# Tuning a nanobody against a Flavisolibacter tropicus thioesterase

The starting design is a nanobody (VHH) that sits across several strands and neighbouring loops of a thioesterase from Flavisolibacter tropicus. The target sequence may be just one domain of that protein.

Target: MKHPLKFRLFLLSKLPAAYFAGLRFVKADATTCIVSVPFKWFTKNPFGSIYFACLSMAAEMTTGALAMAAIYKRPQRVSMLIVQSEAQYFKKAKSTIQFVCNEGKRIAAAVEEAILAGNSSVTVQSRGINKEGEEVASFSFTWSFKAVRKA

Starting nanobody: QVQLQESGGGLVQAGGSLRLSCTASGRLDNVLNLGWFRQAPGKEREFVATVNISDGRTDYADSVKGRFTISRDNAKNTVYLQMNSLKPEDTAVYYCAAMTVLRDSRTLLWAYWGQGTQVTVSS

In silico complex, binder last:
Amino acid sequence: MKHPLKFRLFLLSKLPAAYFAGLRFVKADATTCIVSVPFKWFTKNPFGSIYFACLSMAAEMTTGALAMAAIYKRPQRVSMLIVQSEAQYFKKAKSTIQFVCNEGKRIAAAVEEAILAGNSSVTVQSRGINKEGEEVASFSFTWSFKAVRKA
Amino acid sequence: QVQLQESGGGLVQAGGSLRLSCTASGRLDNVLNLGWFRQAPGKEREFVATVNISDGRTDYADSVKGRFTISRDNAKNTVYLQMNSLKPEDTAVYYCAAMTVLRDSRTLLWAYWGQGTQVTVSS
Repeated sequence: MKHPLKFRLFLLSKLPAAYFAGLRFVKADATTCIVSVPFKWFTKNPFGSIYFACLSMAAEMTTGALAMAAIYKRPQRVSMLIVQSEAQYFKKAKSTIQFVCNEGKRIAAAVEEAILAGNSSVTVQSRGINKEGEEVASFSFTWSFKAVRKA
Repeated sequence: QVQLQESGGGLVQAGGSLRLSCTASGRLDNVLNLGWFRQAPGKEREFVATVNISDGRTDYADSVKGRFTISRDNAKNTVYLQMNSLKPEDTAVYYCAAMTVLRDSRTLLWAYWGQGTQVTVSS
């Protein structure tokens, strides 16, 4: 995830929709993940803005990356699945949008709860910011975690 | 606690060029982008250009594409705005800004600003 070339190879092989949409990690640590989605031919809708599915994919990736990072650090096997999403759209997205989720601690706590209790869920938010600094969209995702081997 | 200091403004004739500089100091670990905004008298401040600190990607307002270039000196926490083919409409106070993660607000915004440098383009 840290090396741009290795990240692009990962997307092409494992998440080709994200690769062709041009998604990139801008920042990723234990608490915060920022993913950009470009405004280009492949991501446009017929009305001259970013197709909402491309916005959703970038927003989801900010939360999913934090979840995968929390699970990766654990010897216990934990599955993860989105069970609900909600979106609000405030402005047309006509430039590269940066989606930010800074709720990594809440996600990690939910992974810990799943290990201890067998399952858990958490709802977290990802906000999309344009180059002018304006919020164009806000997404909420509810992640469900299940432990394969309960402690 | 990011400080931004602009320089390089001045008077220039239409069609001319000018190069602005902005040096960033302080706590830069949460700075994602550096950029330039401008404000003409009686008008709202508008976005001009940005560069992402980690990957070097740039973006521009439509009104300056092809004429202005933002660049970065990796060694000195300094960004530059090369302004070519200047027009009287480019007359404004130019501000350097830093986009940061605001953890309390769960968002990104242009949180830090310089004091501005005047650019005047005569006809």

Every structure and outcome here is computed, and none rests on a binding measurement. Residues are numbered sequentially along each chain, without an antibody numbering scheme.

In CDR1, Leu32 rests on the target's Lys27 and Ile34, and Asn33 hydrogen-bonds to its Gln98. In CDR2, Arg57 lies against the target's like-charged Arg24, and Asp59 forms a salt bridge with its Lys131, which framework residues Phe47 and Tyr60 also contact. CDR3 lays Leu108 across the target's strands, with Arg103, Arg106 and Trp110 reaching nearby loops.

Each step makes substitutions in the parent, the best design so far, and is compared with it.

## 1. D59E+T107D+L108F

What happens when Asp59 lengthens, Thr107 turns acidic and Leu108 becomes aromatic? Predicted binding is far weaker, and the parent stays. The variant has no reliable pose, so only the old contacts offer clues. Leu108 lies on the target's Ile34, Gln98, Val100 and Ile129, where a ring may not fit. Asp107 would bring charge near the same greasy patch, and Glu59 could misalign the salt bridge to the target's Lys131.

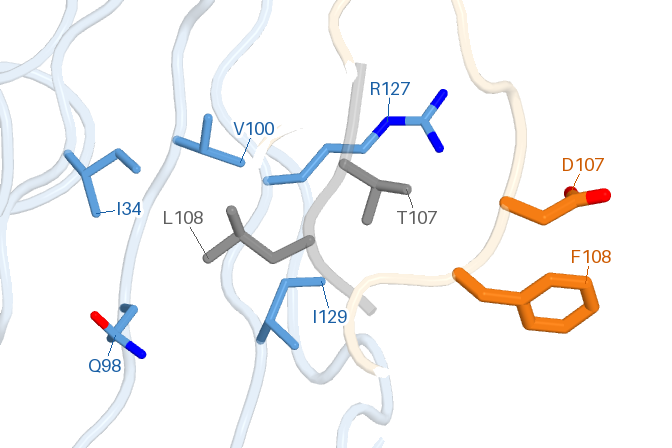
L108F and T107D laid onto the parent's pose near target Ile34, Val100 and Ile129, with old side chains gray, new ones orange and target residues blue. Each close-up shows one of several predicted models, with close polar atoms joined by dashes; some don't hold up in repeat predictions, and the text doesn't count them.

## 2. M99L

Can leucine stand in for Met99 in CDR3? This substitution is predicted to be severely damaging, and it is dropped. Met99 only grazes the target's Gln98, Ile129 and adjoining loop, so its contacts do not explain why the pose becomes uncertain. Perhaps its flexible, unbranched chain supports CDR3 in a way leucine cannot.

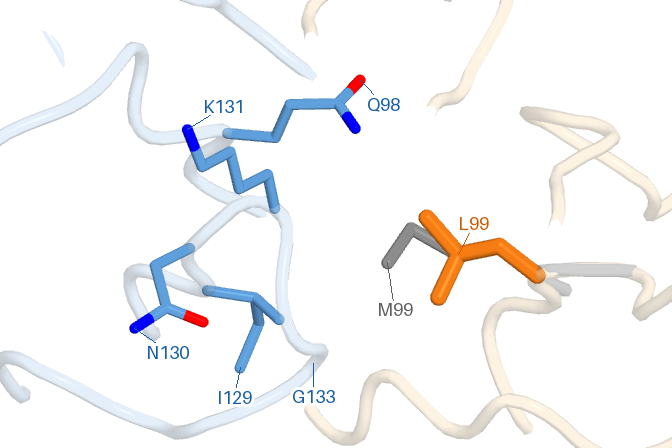
M99L laid onto the parent's pose beside target Gln98, Ile129 and Lys131.

## 3. D29T+D59E+R103N

How does Glu59 fare alongside neutral residues at 29 and 103? The variant is a far poorer predicted binder, with no dependable pose, and the parent stands. Asp29 only brushes the target's Lys27, while Arg103 has a backbone hydrogen bond with its Asn102. Glu59 keeps its charge but may overshoot the target's Lys131. It recurs from step 1, but is never tested alone.

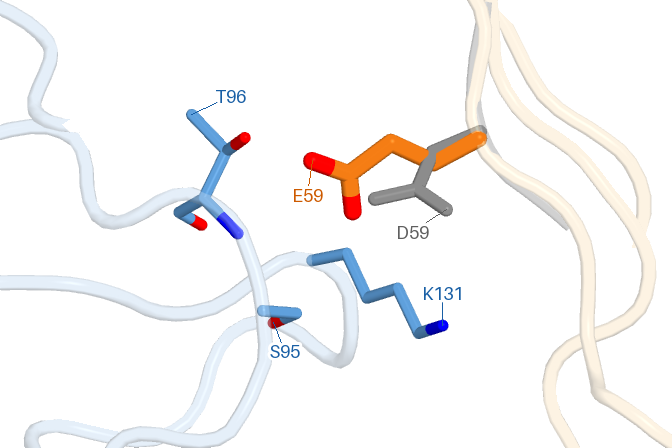
D59E laid onto the parent's pose near target Ser95, Thr96 and Lys131.

## 4. V101P+L102R

What do proline and arginine do side by side in CDR3? The pair is predicted to bind much worse and is discarded. Val101 is in slight contact with the target's Thr32 and Ile34, and Leu102 with its Asn102, so little direct contact is at stake. Proline restricts the backbone and may reshape the loop, but no trustworthy pose is available to show it.

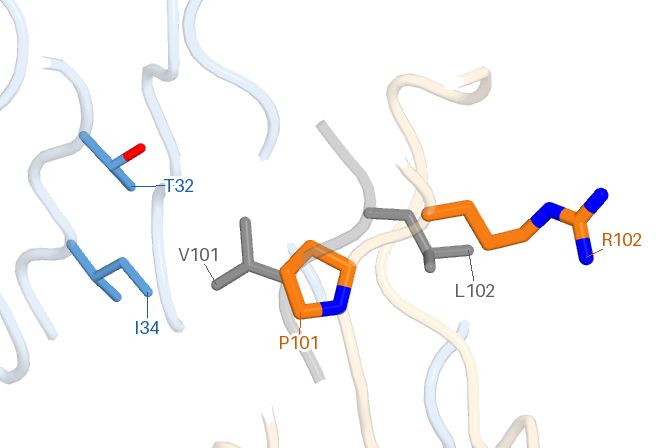
V101P and L102R with target Thr32 and Ile34.

## 5. L32N

What if Leu32 in CDR1 becomes a small amide? The substitution is predicted to be advantageous, and the variant becomes the parent. Leucine packs against the target's Lys27 and Ile34, whereas asparagine hydrogen-bonds to its Gln98. CDR2 gains too: Asn52 now bonds to that same glutamine, and Ser54 to the backbone of the target's Val26. Amides both donate and accept hydrogen bonds, which probably makes asparagine a good partner for Gln98.

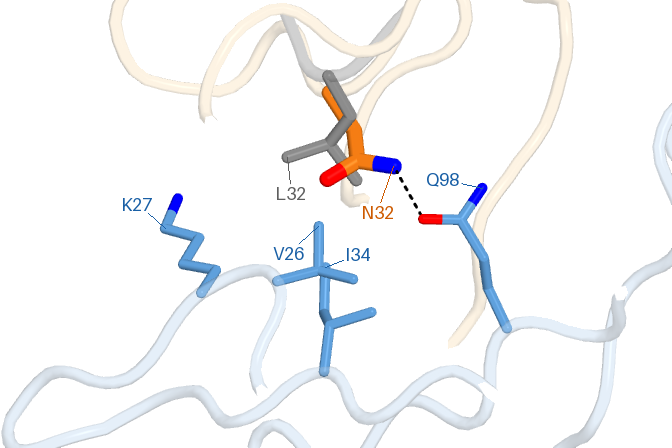
L32N among target Val26, Lys27, Ile34 and Gln98.

## 6. R57K+D59N+L108I

How do three close chemical relatives perform together? Predicted binding is much weaker, no clear pose emerges, and the parent is kept. Lys57 would still be positive beside the target's Arg24, while Asn59 cannot form a salt bridge with its Lys131. Isoleucine branches nearer the backbone than Leu108 and may sit differently on the hydrophobic patch. The blame cannot be divided.

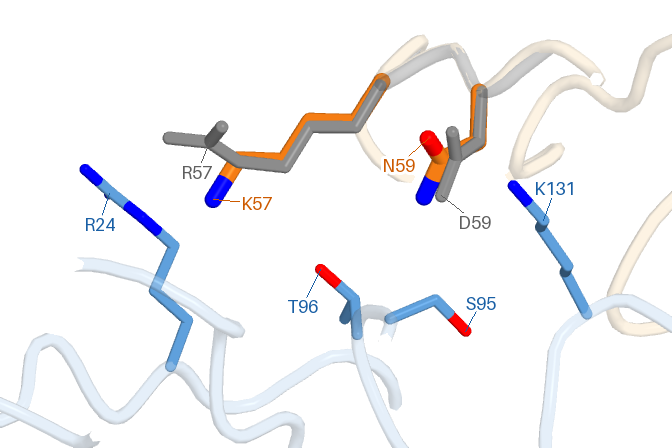
D59N and R57K laid onto the parent's pose near target Arg24 and Lys131.

## 7. N32L+R103L

What follows from restoring Leu32 and putting another leucine at 103? This design is predicted to bind far worse and is set aside. Leu32 returns to the target's Lys27 and Ile34, giving up the bond to Gln98. Leu103 packs against the target's Asn102, which the parent's arginine only skims. Step 5 suggests that the reversal explains some of the loss, but Leu103's share is unknown.

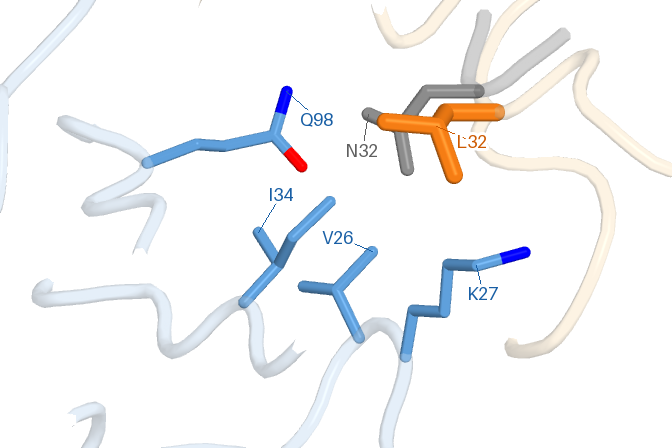
N32L among target Val26, Lys27, Ile34 and Gln98.

## 8. D29E+S54G

Does it matter if Asp29 grows and Ser54 loses its side chain? The pair is predicted to be tolerated, with about the same result, so the parent remains. Glu29 turns a faint contact with the target's Lys27 into a backbone hydrogen bond, while Gly54 loses serine's bond to the backbone of the target's Val26. These effects may cancel, or both may be minor.

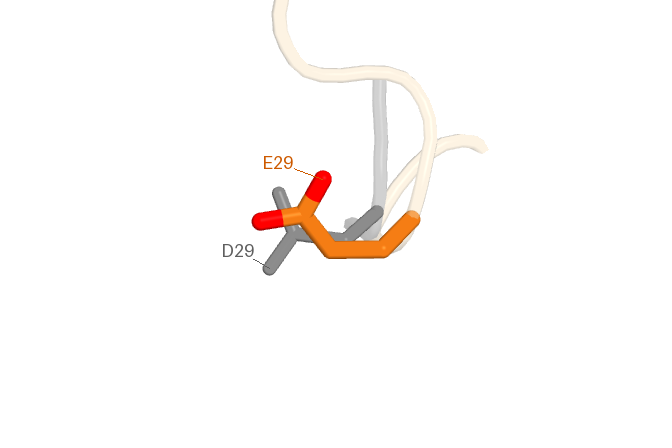
D29E, with no target residue close enough to be drawn.

## 9. N52R+W110Y

What comes of arginine at 52 and a smaller aromatic at 110? The result is a better predicted binder, and both substitutions enter the parent. Arg52 trades asparagine's bond with the target's Gln98 for one with Ser36 and packs on Val26, although it nears the positive Arg24. The binder's Ser54 loses its backbone contact. Tyr110 keeps tryptophan's bond to the backbone of the target's Lys131 and adds packing on Glu132 and Gly133. Either substitution could supply the gain.

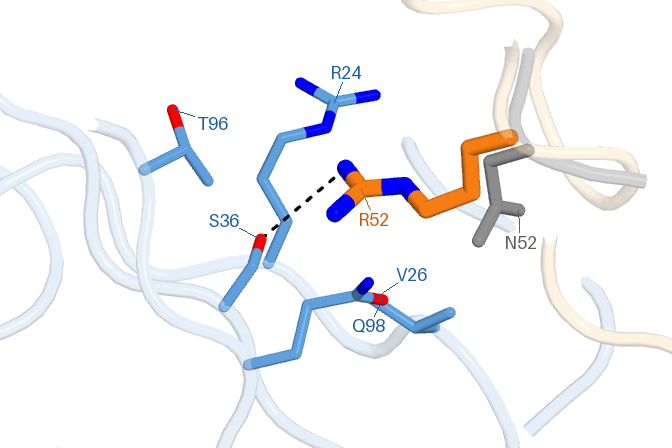
N52R near target Arg24, Val26, Ser36 and Gln98.

## 10. N32D+R57K+D59G

How does the new parent respond to Asp32, Lys57 and Gly59? The combination is predicted to be highly damaging and is not kept. With no settled pose, the reasons are conjecture. Aspartate cannot donate a hydrogen bond to the target's Gln98 as asparagine can, glycine removes the salt bridge to its Lys131, and lysine leaves the like-charge pairing with its Arg24 unrelieved.

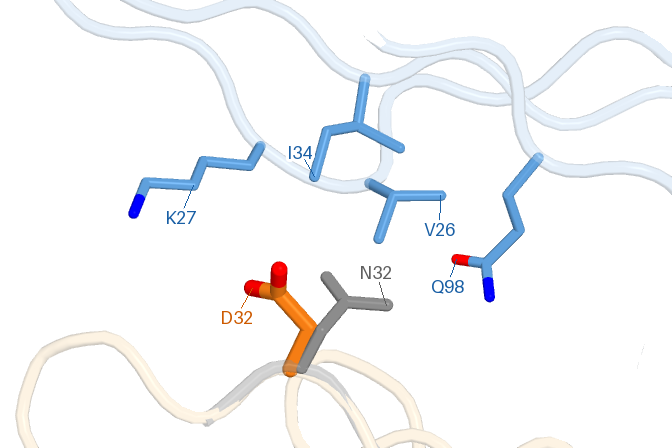
N32D laid onto the parent's pose near target Lys27, Ile34 and Gln98.

## 11. N30T+R52K+S54N

Can threonine, lysine and asparagine take over at 30, 52 and 54? Predicted binding drops sharply, the pose is unresolved, and the parent carries on. Asn30 hydrogen-bonds to the target's Lys27, which threonine may not reach. Lysine keeps Arg52's charge but lacks the broad guanidinium group, and may miss the target's Ser36. Ser54 has only a slight contact with the target's Val26 to lose.

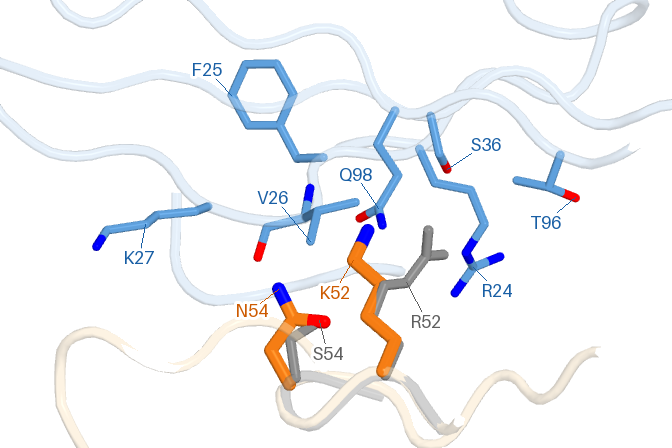
R52K and S54N laid onto the parent's pose near target Val26, Ser36 and Gln98.

## 12. R106S+L108W

What if CDR3 shrinks at 106 and swells at 108? This is a much poorer predicted binder, without a convincing pose, and it goes no further. Serine gives up the binder arginine's salt bridge to the target's Glu103, but also removes a positive charge near the target's own Arg106. Tryptophan may be too bulky for Leu108's place on the target's Ile34, Val100 and Ile129.

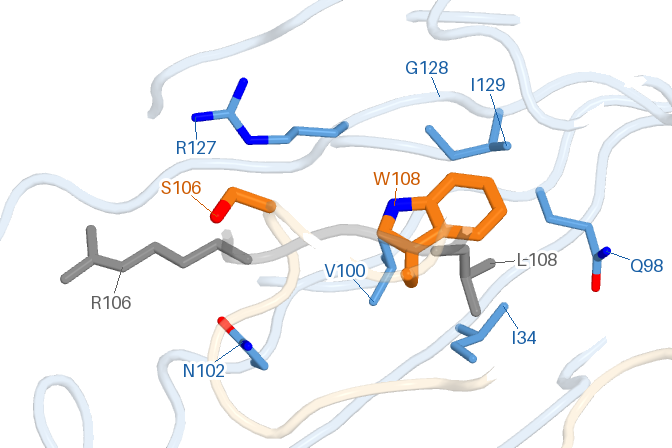
L108W and R106S laid onto the parent's pose near target Ile34, Val100, Asn102 and Ile129.

## 13. N30D+S105Q+R106G

What do an acid at 30, glutamine at 105 and glycine at 106 achieve? Predicted binding is stronger, and all three are carried forward. Asp30 converts a hydrogen bond with the target's Lys27 into a salt bridge. Gln105 makes a backbone hydrogen bond with the target's Arg127, a role previously filled by the binder's Arg106. Gly106 hardly contacts the target, shedding both the salt bridge to Glu103 and the nearby like charge.

The binder's Arg52 also gains a bond to the target's Gln98, and Val101 takes over from Leu108 on its Ile34. The binder's Arg103 exchanges one positive neighbour, target Lys105, for another, Lys27. No single substitution can be credited, but the Glu103 salt bridge appears dispensable, which points to tryptophan as the likelier problem in step 12.

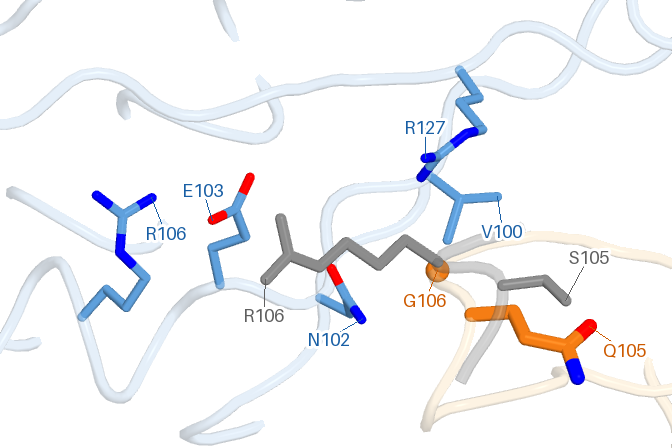
R106G and S105Q near target Asn102, Glu103, Arg106 and Arg127.

## 14. N32D+R57S+D104Y

How does Asp32 fare with serine at 57 and tyrosine at 104? The variant is predicted to bind far worse and cannot be placed reliably, so the parent holds. Asp32 again changes an amide facing the target's Gln98. Ser57 removes a like charge beside the target's Arg24, but probably the packing too. Tyr104 adds bulk where aspartate only grazes the target's Asn102. Any of these might be responsible.

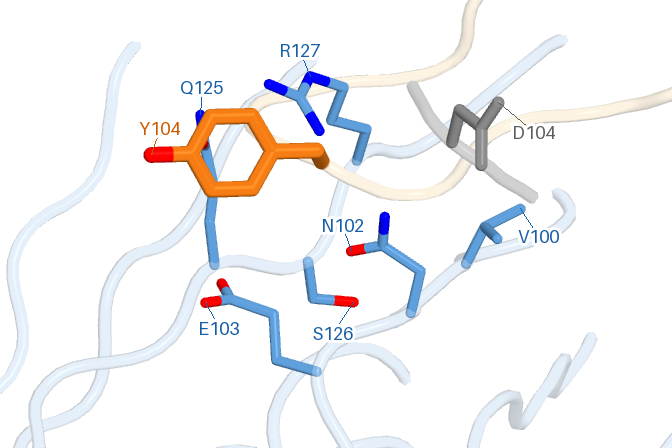
D104Y laid onto the parent's pose near target Asn102, Gln125 and Arg127.

## 15. D30Q+Q105T+G106L

What happens with glutamine, threonine and leucine at 30, 105 and 106? Predicted binding is weaker, and the parent is retained. Gln30 has no lasting target contact in place of the salt bridge to Lys27, and Thr105 loses the backbone bond to the target's Arg127. Leu106 packs on the target's Asn102 and Glu103, while Leu108 displaces Val101 at its Ile34. The binder's Arg52 lets go of the target's Gln98. The added packing seems not to repay the lost polar contacts.

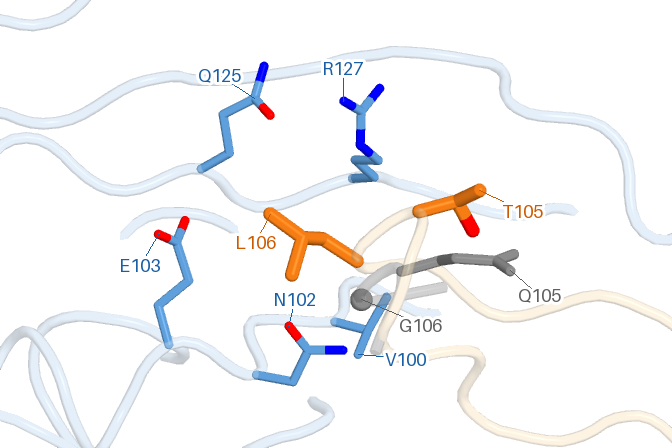
G106L and Q105T near target Asn102, Glu103 and Arg127.

## 16. R52T+S54D+R57W

What if both CDR2 arginines go and an acid arrives between them? The set is predicted to be very damaging and is left behind. Thr52 only brushes the target's Gln98, losing arginine's contacts with Val26 and Ser36. Asp54 merely grazes the target's Lys27 and Val26, and Trp57 lies on its Thr96 instead of Arg24. The binder's Val101 also leaves the target's Ile34. Easing charge repulsion apparently does not offset these losses.

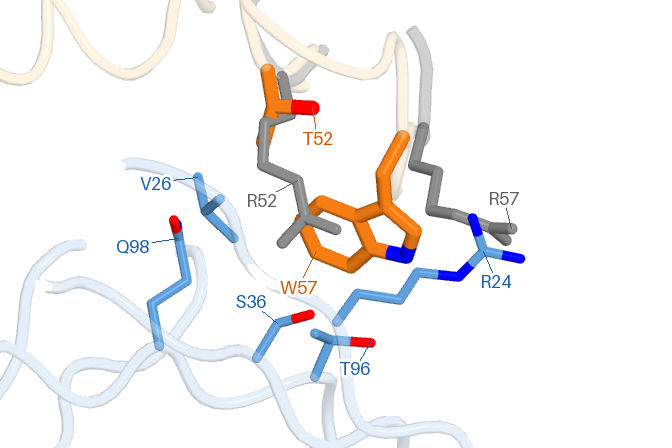
R52T and R57W near target Arg24, Val26, Ser36, Thr96 and Gln98.

## 17. Y110D

Can aspartate replace Tyr110? Alone, it gives a far poorer predicted binder with no credible pose, and tyrosine stays. The ring packs on the target's Glu132 and Gly133, and the residue hydrogen-bonds to the backbone of its Lys131. Tryptophan makes that bond too, so the site probably needs a large aromatic donor. Aspartate is short, offers no side-chain donor and may be repelled by Glu132.

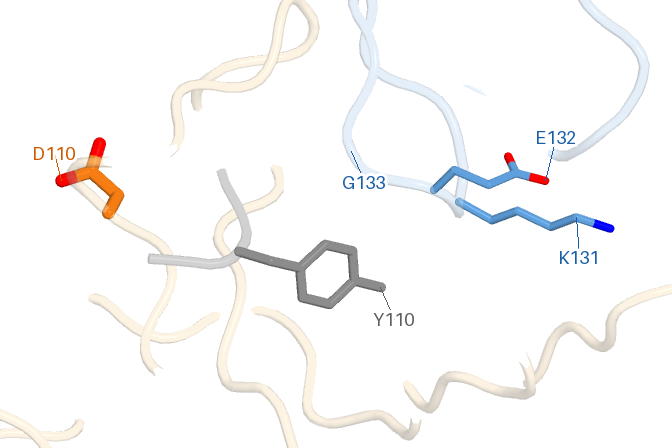
Y110D laid onto the parent's pose beside target Lys131, Glu132 and Gly133.

## 18. R52Q

Does glutamine serve in place of Arg52? It is predicted to bind worse, and arginine is kept. Gln52 still packs on the target's Val26 but bonds to neither Ser36 nor Gln98. In CDR3, Val101 loses its packing on the target's Ile34, and Leu108 on its Val100. Arginine's reach and hydrogen-bond donors probably help seat the wider interface.

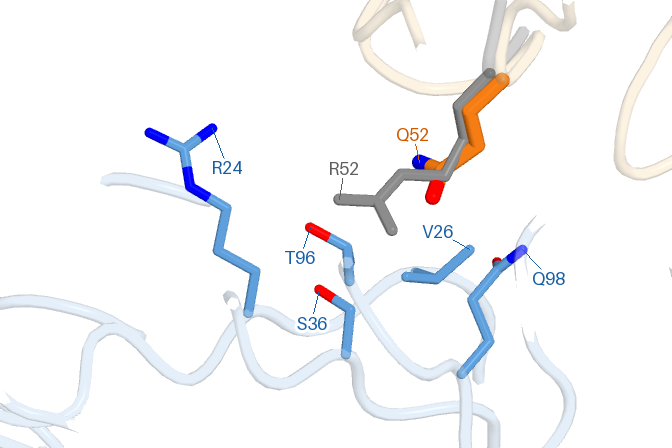
R52Q near target Val26, Ser36 and Gln98.

## What this target wants from a binder

The best design comes from step 13 and carries N30D+L32N+N52R+S105Q+R106G+W110Y. It is predicted to bind far better than the start, and its modelled interface is confident.

Final nanobody: QVQLQESGGGLVQAGGSLRLSCTASGRLDDVNNLGWFRQAPGKEREFVATVRISDGRTDYADSVKGRFTISRDNAKNTVYLQMNSLKPEDTAVYYCAAMTVLRDQGTLLYAYWGQGTQVTVSS

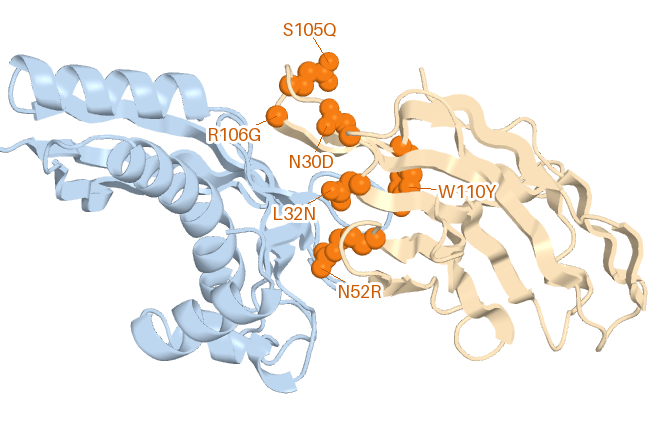
The final complex, with the target pale blue, the binder pale orange and side chains that differ from the start as orange spheres.

The predictions favor hydrogen-bonding partners around the target's Gln98: asparagine at binder positions 32 and 33, and arginine at 52, which also reaches the target's Val26 and Ser36. They favor an aromatic donor at 110 against the target's Lys131 to Gly133 loop. Single substitutions support Asn32, Arg52, Tyr110 and the less easily explained Met99.

The evidence elsewhere comes from combinations. The favored design pairs Asp30 and Asp59 with the target's Lys27 and Lys131, lays Leu108 on its Val100 and Ile129, and puts Gln105 by its Arg127, with glycine at 106. Its Arg103 contacts the target's Asp29, Thr31 and Thr32.

The predictions argue against leucine at 32 or 99, glutamine at 52 and aspartate at 110. Every variant altering Arg57, Asp59 or Leu108 is also predicted to bind far worse, though always with other substitutions present, so even conservative swaps there deserve caution.